Engineer: The site on NHL-repeat-containing protein 4 combines a strand edge, whose backbone needs hydrogen-bond partners, with nonpolar side chains that favor burial. How does a 68-residue minibinder satisfy both?

Target sequence: MIGTYSGPRYVSPVPSGGFVVTEECGDVKVFMSSRKLLCSLSSKYGHQFGNPAGVCVDMEGSILVADEQHRTVHLFPEHGDPVCLVSTGLRKPAGIACSSFGHLFVADTGENCVKVFKYCVRPLYRPTNAAAPCADPNQKPRRGVGLVPLQPR

Starting binder: GPSLREIIFEAIFRGFASFEEVIEYLRKNNIKFERKGDILIVYDKDGRPILRIERKSDDELVIYPVPQ

Here is the predicted structure of the unmutated complex.
């Protein structure tokens, strides 16, 4: 491999198969489980990364990427344009995780903390067994998309 | 079994992200805590602080692990 470039930083499985990898000071690339390259996020979305770091894939199949240089977290939907979920309040975003209930966890190594953002106001799917319905009858638009954070009434 | 820190992180991860939902979880499970406005200090069974949780807004929490 090329010895003059930094290698991979973070990896996340894709629930439908395959995985996504962030490259230090580079791109974010999606692979099939066979390791065949499917796409480059910079090319697919026309997005310029600074130093991509943590990555995760949510239940919708959207890819979320923390950028250590830009101090942001962006969401890359399967269809449509990227959305900046977090643009302030981050010093050194590193690892990230997203829950099936619409929360984004960001490990900030610059502040030695974990920041939790509610970017989806309701789960898209919730299994039911006696105690809860199979589908949430009060589904609302996602509140975290494009804004950080939303103010309720 | 999982540590108290891990239990609380999992509860928040599962969708109890509002400050009031975290407080209700702590009360329901007899977990010791102290509230000072928008700050929670969570204690282990020996009275040692293990987490500081701050509410920044209705949609944002910040969790500071307390060093051992």
């Amino acid at each position: 491999m090329i010895g003059t470039y930094s290698g991979p930083r973070y990896v996340s499985p894709v629930p439908s198969g395959g995985f996504v990898v962030t490259e230090e000071c580079g791109d974010v690339k999606v692979f099939m489980s066979s390791r065949k390259l499917l796409c480059s996020l910079s090319s697919k979305y026309g997005h310029q990364f600074g130093n991509p770091a943590g990555v995760c894939v949510d239940m919708e199949g959207s890819i979320l990427v923390a950028d250590e240089q830009h101090r942001t977290v962006h969401l890359f939907p399967e269809h449509g344009d990227p959305v900046c979920l977090v643009s302030t309040g981050l010093r050194k975003p590193a690892g990230i995780a997203c829950s099936s209930f619409g929360h984004l966890f960001v490990a900030d190594t610059g502040e030695n903390c974990v920041k939790v953002f509610k970017y989806c106001v309701r789960p898209l799917y919730r299994p039911t067994n006696a105690a809860a319905p199979c589908a949430d009858p009060n589904q609302k638009p996602r509140r975290g998309v494009g804004l950080v954070p939303l103010q309720p009434r | 079994g999982p540590s108290l820190r891990e239990i609380i992180f999992e509860a928040i991860f599962r969708g109890f992200a509002s400050f009031e939902e975290v407080i209700e979880y702590l009360r329901k499970n007899n977990i010791k805590f102290e509230r000072k406005g928008d700050i929670l200090i969570v204690y282990d069974k020996d009275g040692r602080p293990i987490l500081r949780i701050e509410r920044k807004s209705d949609d944002e929490l910040v969790i500071y692990p307390v060093p051992q």

Analyst: It pairs its fourth strand with that edge and lays its first helix against target Cys98, Ser99, Phe101, Phe105 and Val116. All structures and binding outcomes here are computed, not measured.

Engineer: Binder Phe9, in that helix, has no steady target contact. I claim F9Y binds better than the starting design, our incumbent. Agree or disagree?

Analyst: Disagree; it is predicted to be about equal. The pose shifts, Tyr9 meets target Val114, and binder Asp59 gains a salt bridge to target Lys118, without evident benefit. Phe9 stays.

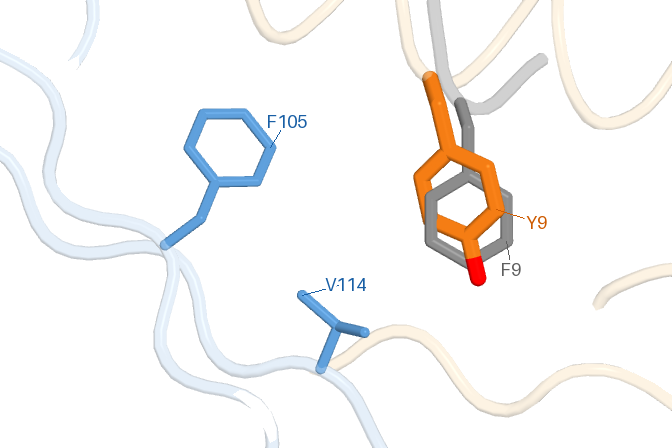
F9Y near target Phe105 and Val114, with the old side chain gray, the new one orange and target residues blue. Throughout, dashed lines are the polar contacts of just the one model drawn; a bond that most other predictions lack is treated as absent in the text.

Engineer: Binder Asp58, in a loop, also lacks a steady contact. Is D58R a gain-of-affinity substitution?

Analyst: No, predicted affinity is essentially unchanged. Arg58 finds no partner either, which probably explains why reversing the charge matters so little. Asp58 stays.

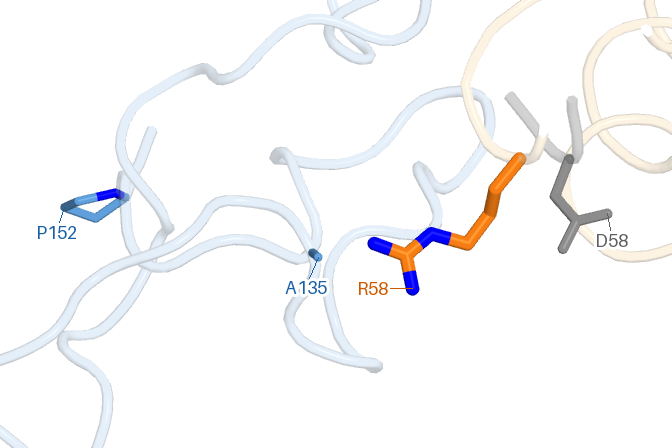
D58R with target Ala135 and Pro152.

Engineer: Binder Leu61, in the fourth strand, shares a backbone hydrogen bond with target Val116. Summarise the consequence of L61D.

Analyst: Reduced predicted binding, with no reliable pose. Aspartate is a poor strand former and costly to bury, so it may unsettle the pairing. Leu61 stays.

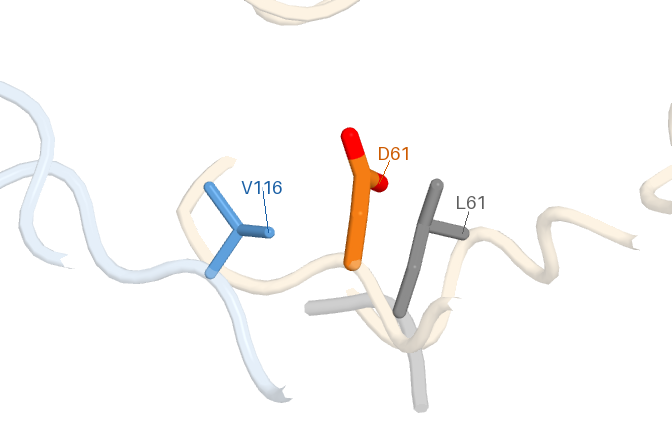
L61D with target Val116.

Engineer: Binder Phe13, in the helix, rests against target Cys98, Ser99 and Phe105. Could F13N together with L61M weaken the interaction?

Analyst: Unlikely; it is predicted to stay similar. Asn13 only grazes target Phe101, while Met61 keeps the backbone bond. The contacts don't explain why the lost aromatic packing goes unpunished, and the two effects can't be separated. Neither is kept.

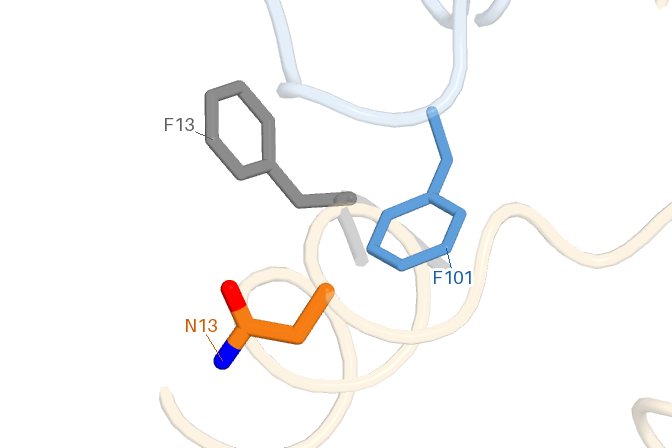
F13N with target Phe101, the old binder overlaid on the new pose.

Engineer: I claim L61R, at that same leucine opposite target Val116, beats the incumbent. Agree?

Analyst: Disagree; it is predicted to bind worse. Arg61 retains the backbone bond, which points to the side chain. With both charges unfavorable and methionine apparently tolerated, this position seems to prefer nonpolar residues. Leu61 remains.

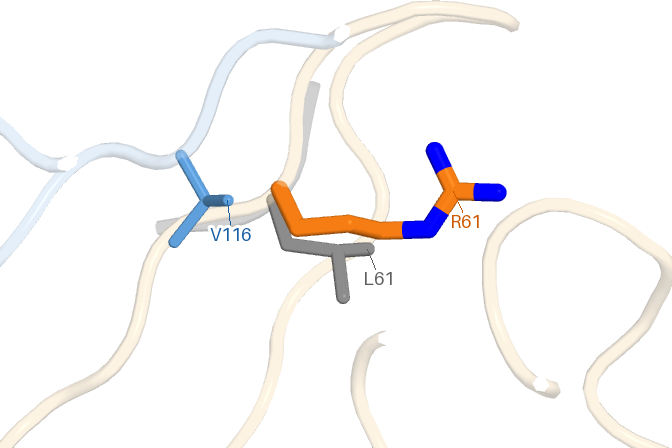
L61R with target Val116.

Engineer: Binder Asp59, just before the strand, bonds backbone to backbone with target Lys118. Does D59G gain affinity?

Analyst: No, predicted affinity falls sharply, and the binder's placement becomes uncertain. Glycine can make the same bond, but its flexibility may loosen the loop that presents it. Asp59 stays.

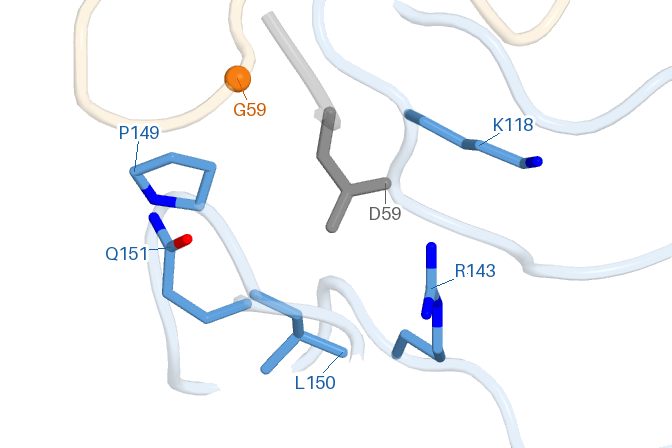
D59G overlaid on the earlier pose, with target Lys118, Arg143, Pro149, Leu150 and Gln151.

Engineer: Back to binder Phe13, against target Cys98, Ser99 and Phe105. What does F13Y do to binding?

Analyst: It enhances predicted binding. In a shifted pose, Tyr13 keeps all three contacts and adds a hydrogen bond to the backbone of target Cys98. The hydroxyl plausibly supplies a polar anchor without sacrificing ring packing. This variant becomes the incumbent.

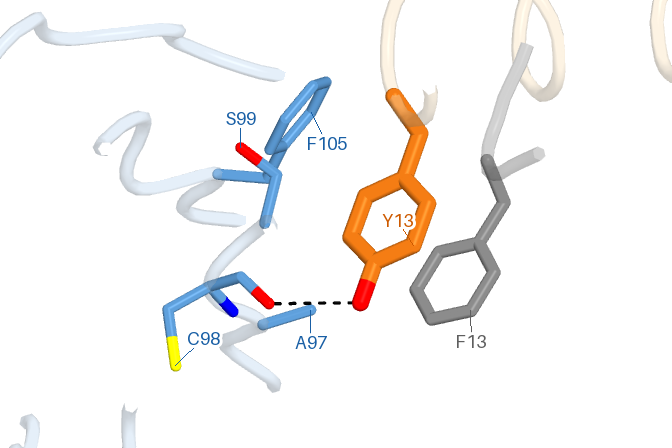
F13Y with target Ala97, Cys98, Ser99 and Phe105.

Engineer: Binder Glu60, in the strand, lies against target Phe117. Could E60I weaken the interaction?

Analyst: Unlikely; it should stay similar in the prediction. The pose moves, but Ile60 touches the same ring. Glutamate's methylene groups may already provide enough nonpolar surface. Glu60 stays.

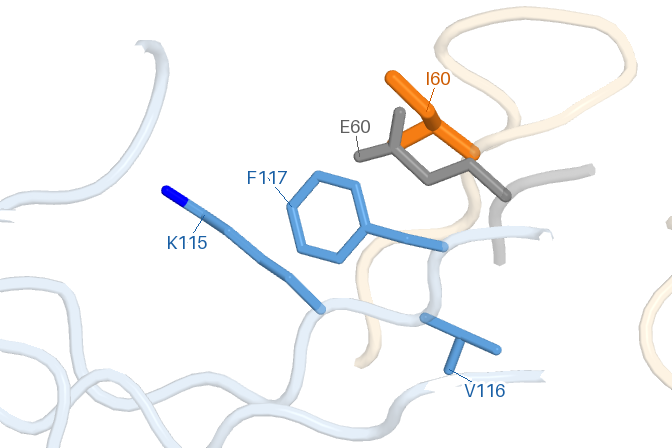
E60I with target Lys115, Val116 and Phe117.

Engineer: Binder Ile63 shares a backbone bond with target Val114 and, in the starting design, packs against Val116. I claim I63D is a better binder. Agree?

Analyst: Disagree; it is predicted to bind far worse, without a dependable pose. A strand-favoring, nonpolar residue gives way to a carboxylate, which probably harms both pairing and packing. Ile63 stays.

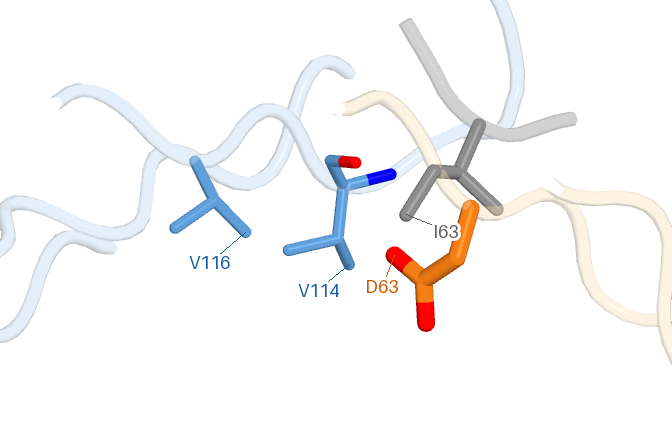
I63D with target Val114 and Val116.

Engineer: Binder Tyr13 bonds to target Cys98, while binder Lys56, in the third strand, has no steady contact. Does Y13F with K56E gain affinity?

Analyst: No, it reduces predicted affinity. The pose shifts, Phe13 keeps target Ser99 and Phe105 but loses Cys98, and Glu56 stays unengaged. That fits the earlier advantage of tyrosine, though K56E may contribute. Both are dropped.

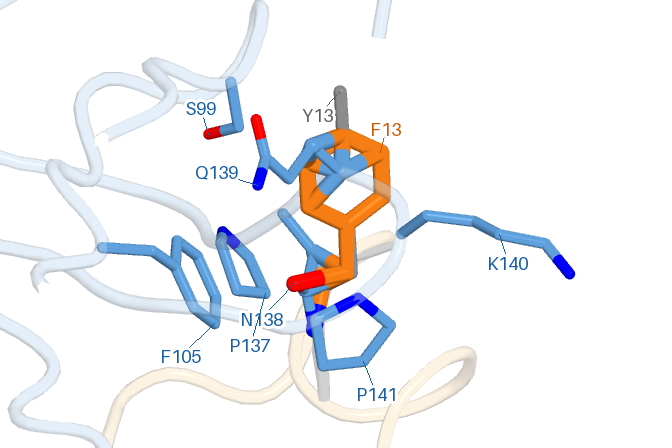
Y13F with target Ser99, Phe105 and Pro137 through Pro141, the old binder overlaid on the new pose.

Engineer: Binder Pro65, late in the strand, brushes target Asn112 and Cys113. Summarise the effect of P65A.

Analyst: Reduced predicted binding. The pose shifts and Ala65 skims only Asn112. Such light contacts explain little; proline's rigidity may help hold the strand's end. Pro65 stays.

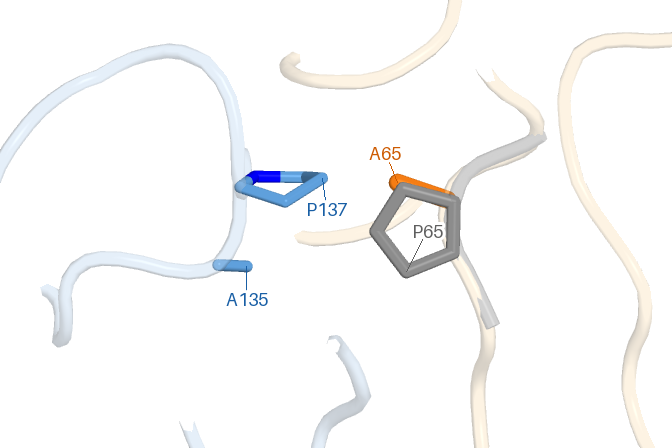
P65A with target Ala135 and Pro137, the old binder overlaid on the new pose.

Engineer: Binder Val62 sits against target Cys113 and Lys115, and binder Ile63 pairs with target Val114. Could V62A with I63T weaken the interaction?

Analyst: Yes, the prediction is much weaker binding, with no trustworthy pose. Both substitutions remove nonpolar bulk from the pairing strand, a likely cause, though neither can be blamed alone. The incumbent stands.

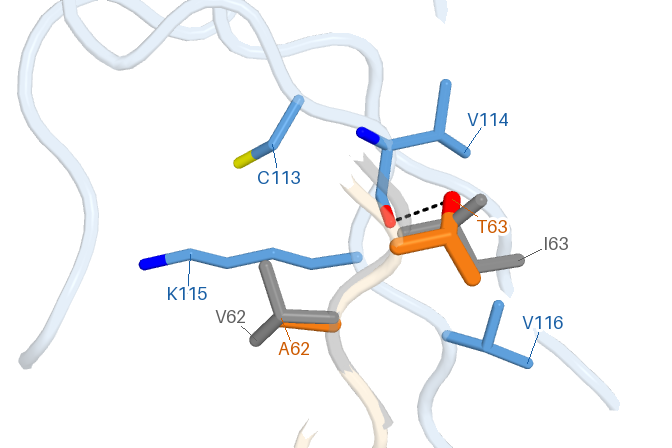
V62A and I63T with target Cys113, Val114, Lys115 and Val116.

Engineer: In the incumbent, binder Asp59 both touches target Lys118 and bonds to its backbone. I claim D59N binds better. Agree?

Analyst: Agree, it is predicted to bind better. Asn59 keeps the backbone bond, and a shifted pose brings binder Phe16 onto target His103, Val116 and Phe117. Meanwhile binder Phe9 loses target Val114, and binder Tyr13 loses its hydrogen bond and its contact with target Ser99. With so much moving, the cause is unclear, but the charge seems dispensable, and asparagine may shape the loop as glycine cannot. This is the new incumbent.

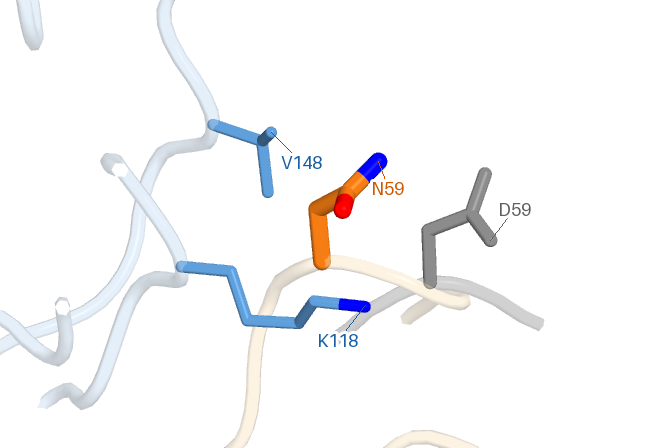
D59N with target Lys118 and Val148, the old binder overlaid on the new pose.

Engineer: In the loop after the helix, binder Gly15 has no steady contact, while Phe16 touches target His103, Val116, Phe117 and Lys118. Does G15I with F16N gain affinity?

Analyst: Yes, predicted affinity improves. Ile15 grazes target Phe101 and Asn16 settles against it. As the pose shifts, binder Phe9 regains target Val114, and binder Tyr13 recovers its packing and hydrogen bond with target Cys98. Reseating the helix may outweigh the lost ring contacts, though neither substitution is isolated. Both join the incumbent.

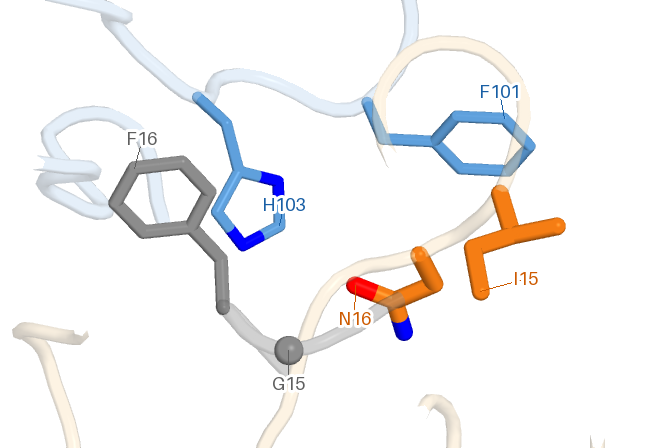
G15I and F16N with target Phe101 and His103, the old binder overlaid on the new pose.

Engineer: Binder Glu10, in the helix, makes no steady target contact. What follows from E10V?

Analyst: Greatly reduced predicted binding, and no convincing pose. Contacts don't account for this; valine's poor fit to helices or the lost charge might. Glu10 stays.

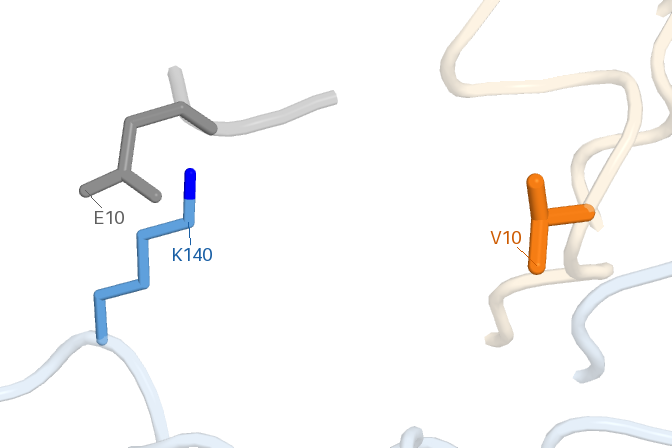
E10V overlaid on the earlier pose, with target Lys140.

Engineer: Binder Ala17, in the loop, lightly touches target His103, Phe105 and Val116, and binder Leu61 pairs with that valine. Could A17H with L61P weaken the interaction?

Analyst: Yes, it is predicted to weaken it severely, leaving the pose unresolved. Proline lacks the amide hydrogen used in strand pairing, and histidine may crowd its neighbors; either could be responsible. Neither is kept.

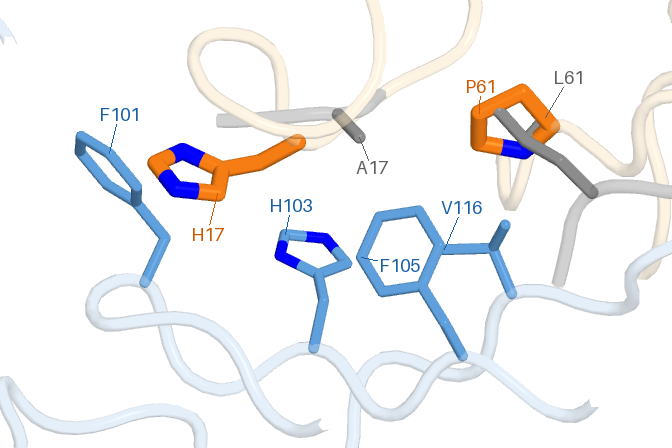
A17H and L61P overlaid on the earlier pose, with target Phe101, His103, Phe105 and Val116.

Engineer: Which design comes out best?

Analyst: The one carrying F13Y, G15I, F16N and D59N. It is predicted to bind far better than the start, with a confidently modelled interface.

Final binder: GPSLREIIFEAIYRINASFEEVIEYLRKNNIKFERKGDILIVYDKDGRPILRIERKSDNELVIYPVPQ

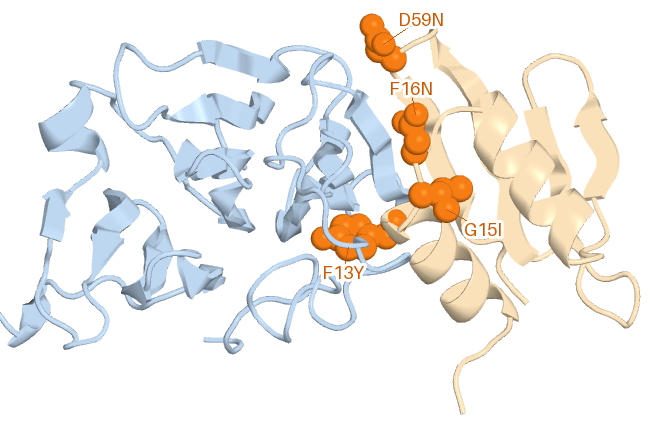
The final complex, with the target pale blue, the binder pale orange and the changed side chains as orange spheres.

Engineer: So what does this target want?

Analyst: The predictions favor a well-ordered strand, with binder positions 59, 61 and 63 bonding to the backbones of target Lys118, Val116 and Val114. They prefer asparagine at 59, sizeable nonpolar side chains from 61 to 63, and proline at 65; position 60 accepts glutamate or isoleucine. Binder Tyr64 covers target Cys113.

In the helix, binder Phe9, Ile12 and Tyr13 gather around target Phe105, with tyrosine favored at 13 for combining a ring with a hydrogen bond to target Cys98. Binder Ile15 and Asn16 are favored as a pair, near target Phe101.

The predictions argue against charge at 61, aspartate at 63, glycine at 59, valine at 10 and trimming 62 and 63 together. Proline at 61 is also suspect, though it appears only alongside another substitution.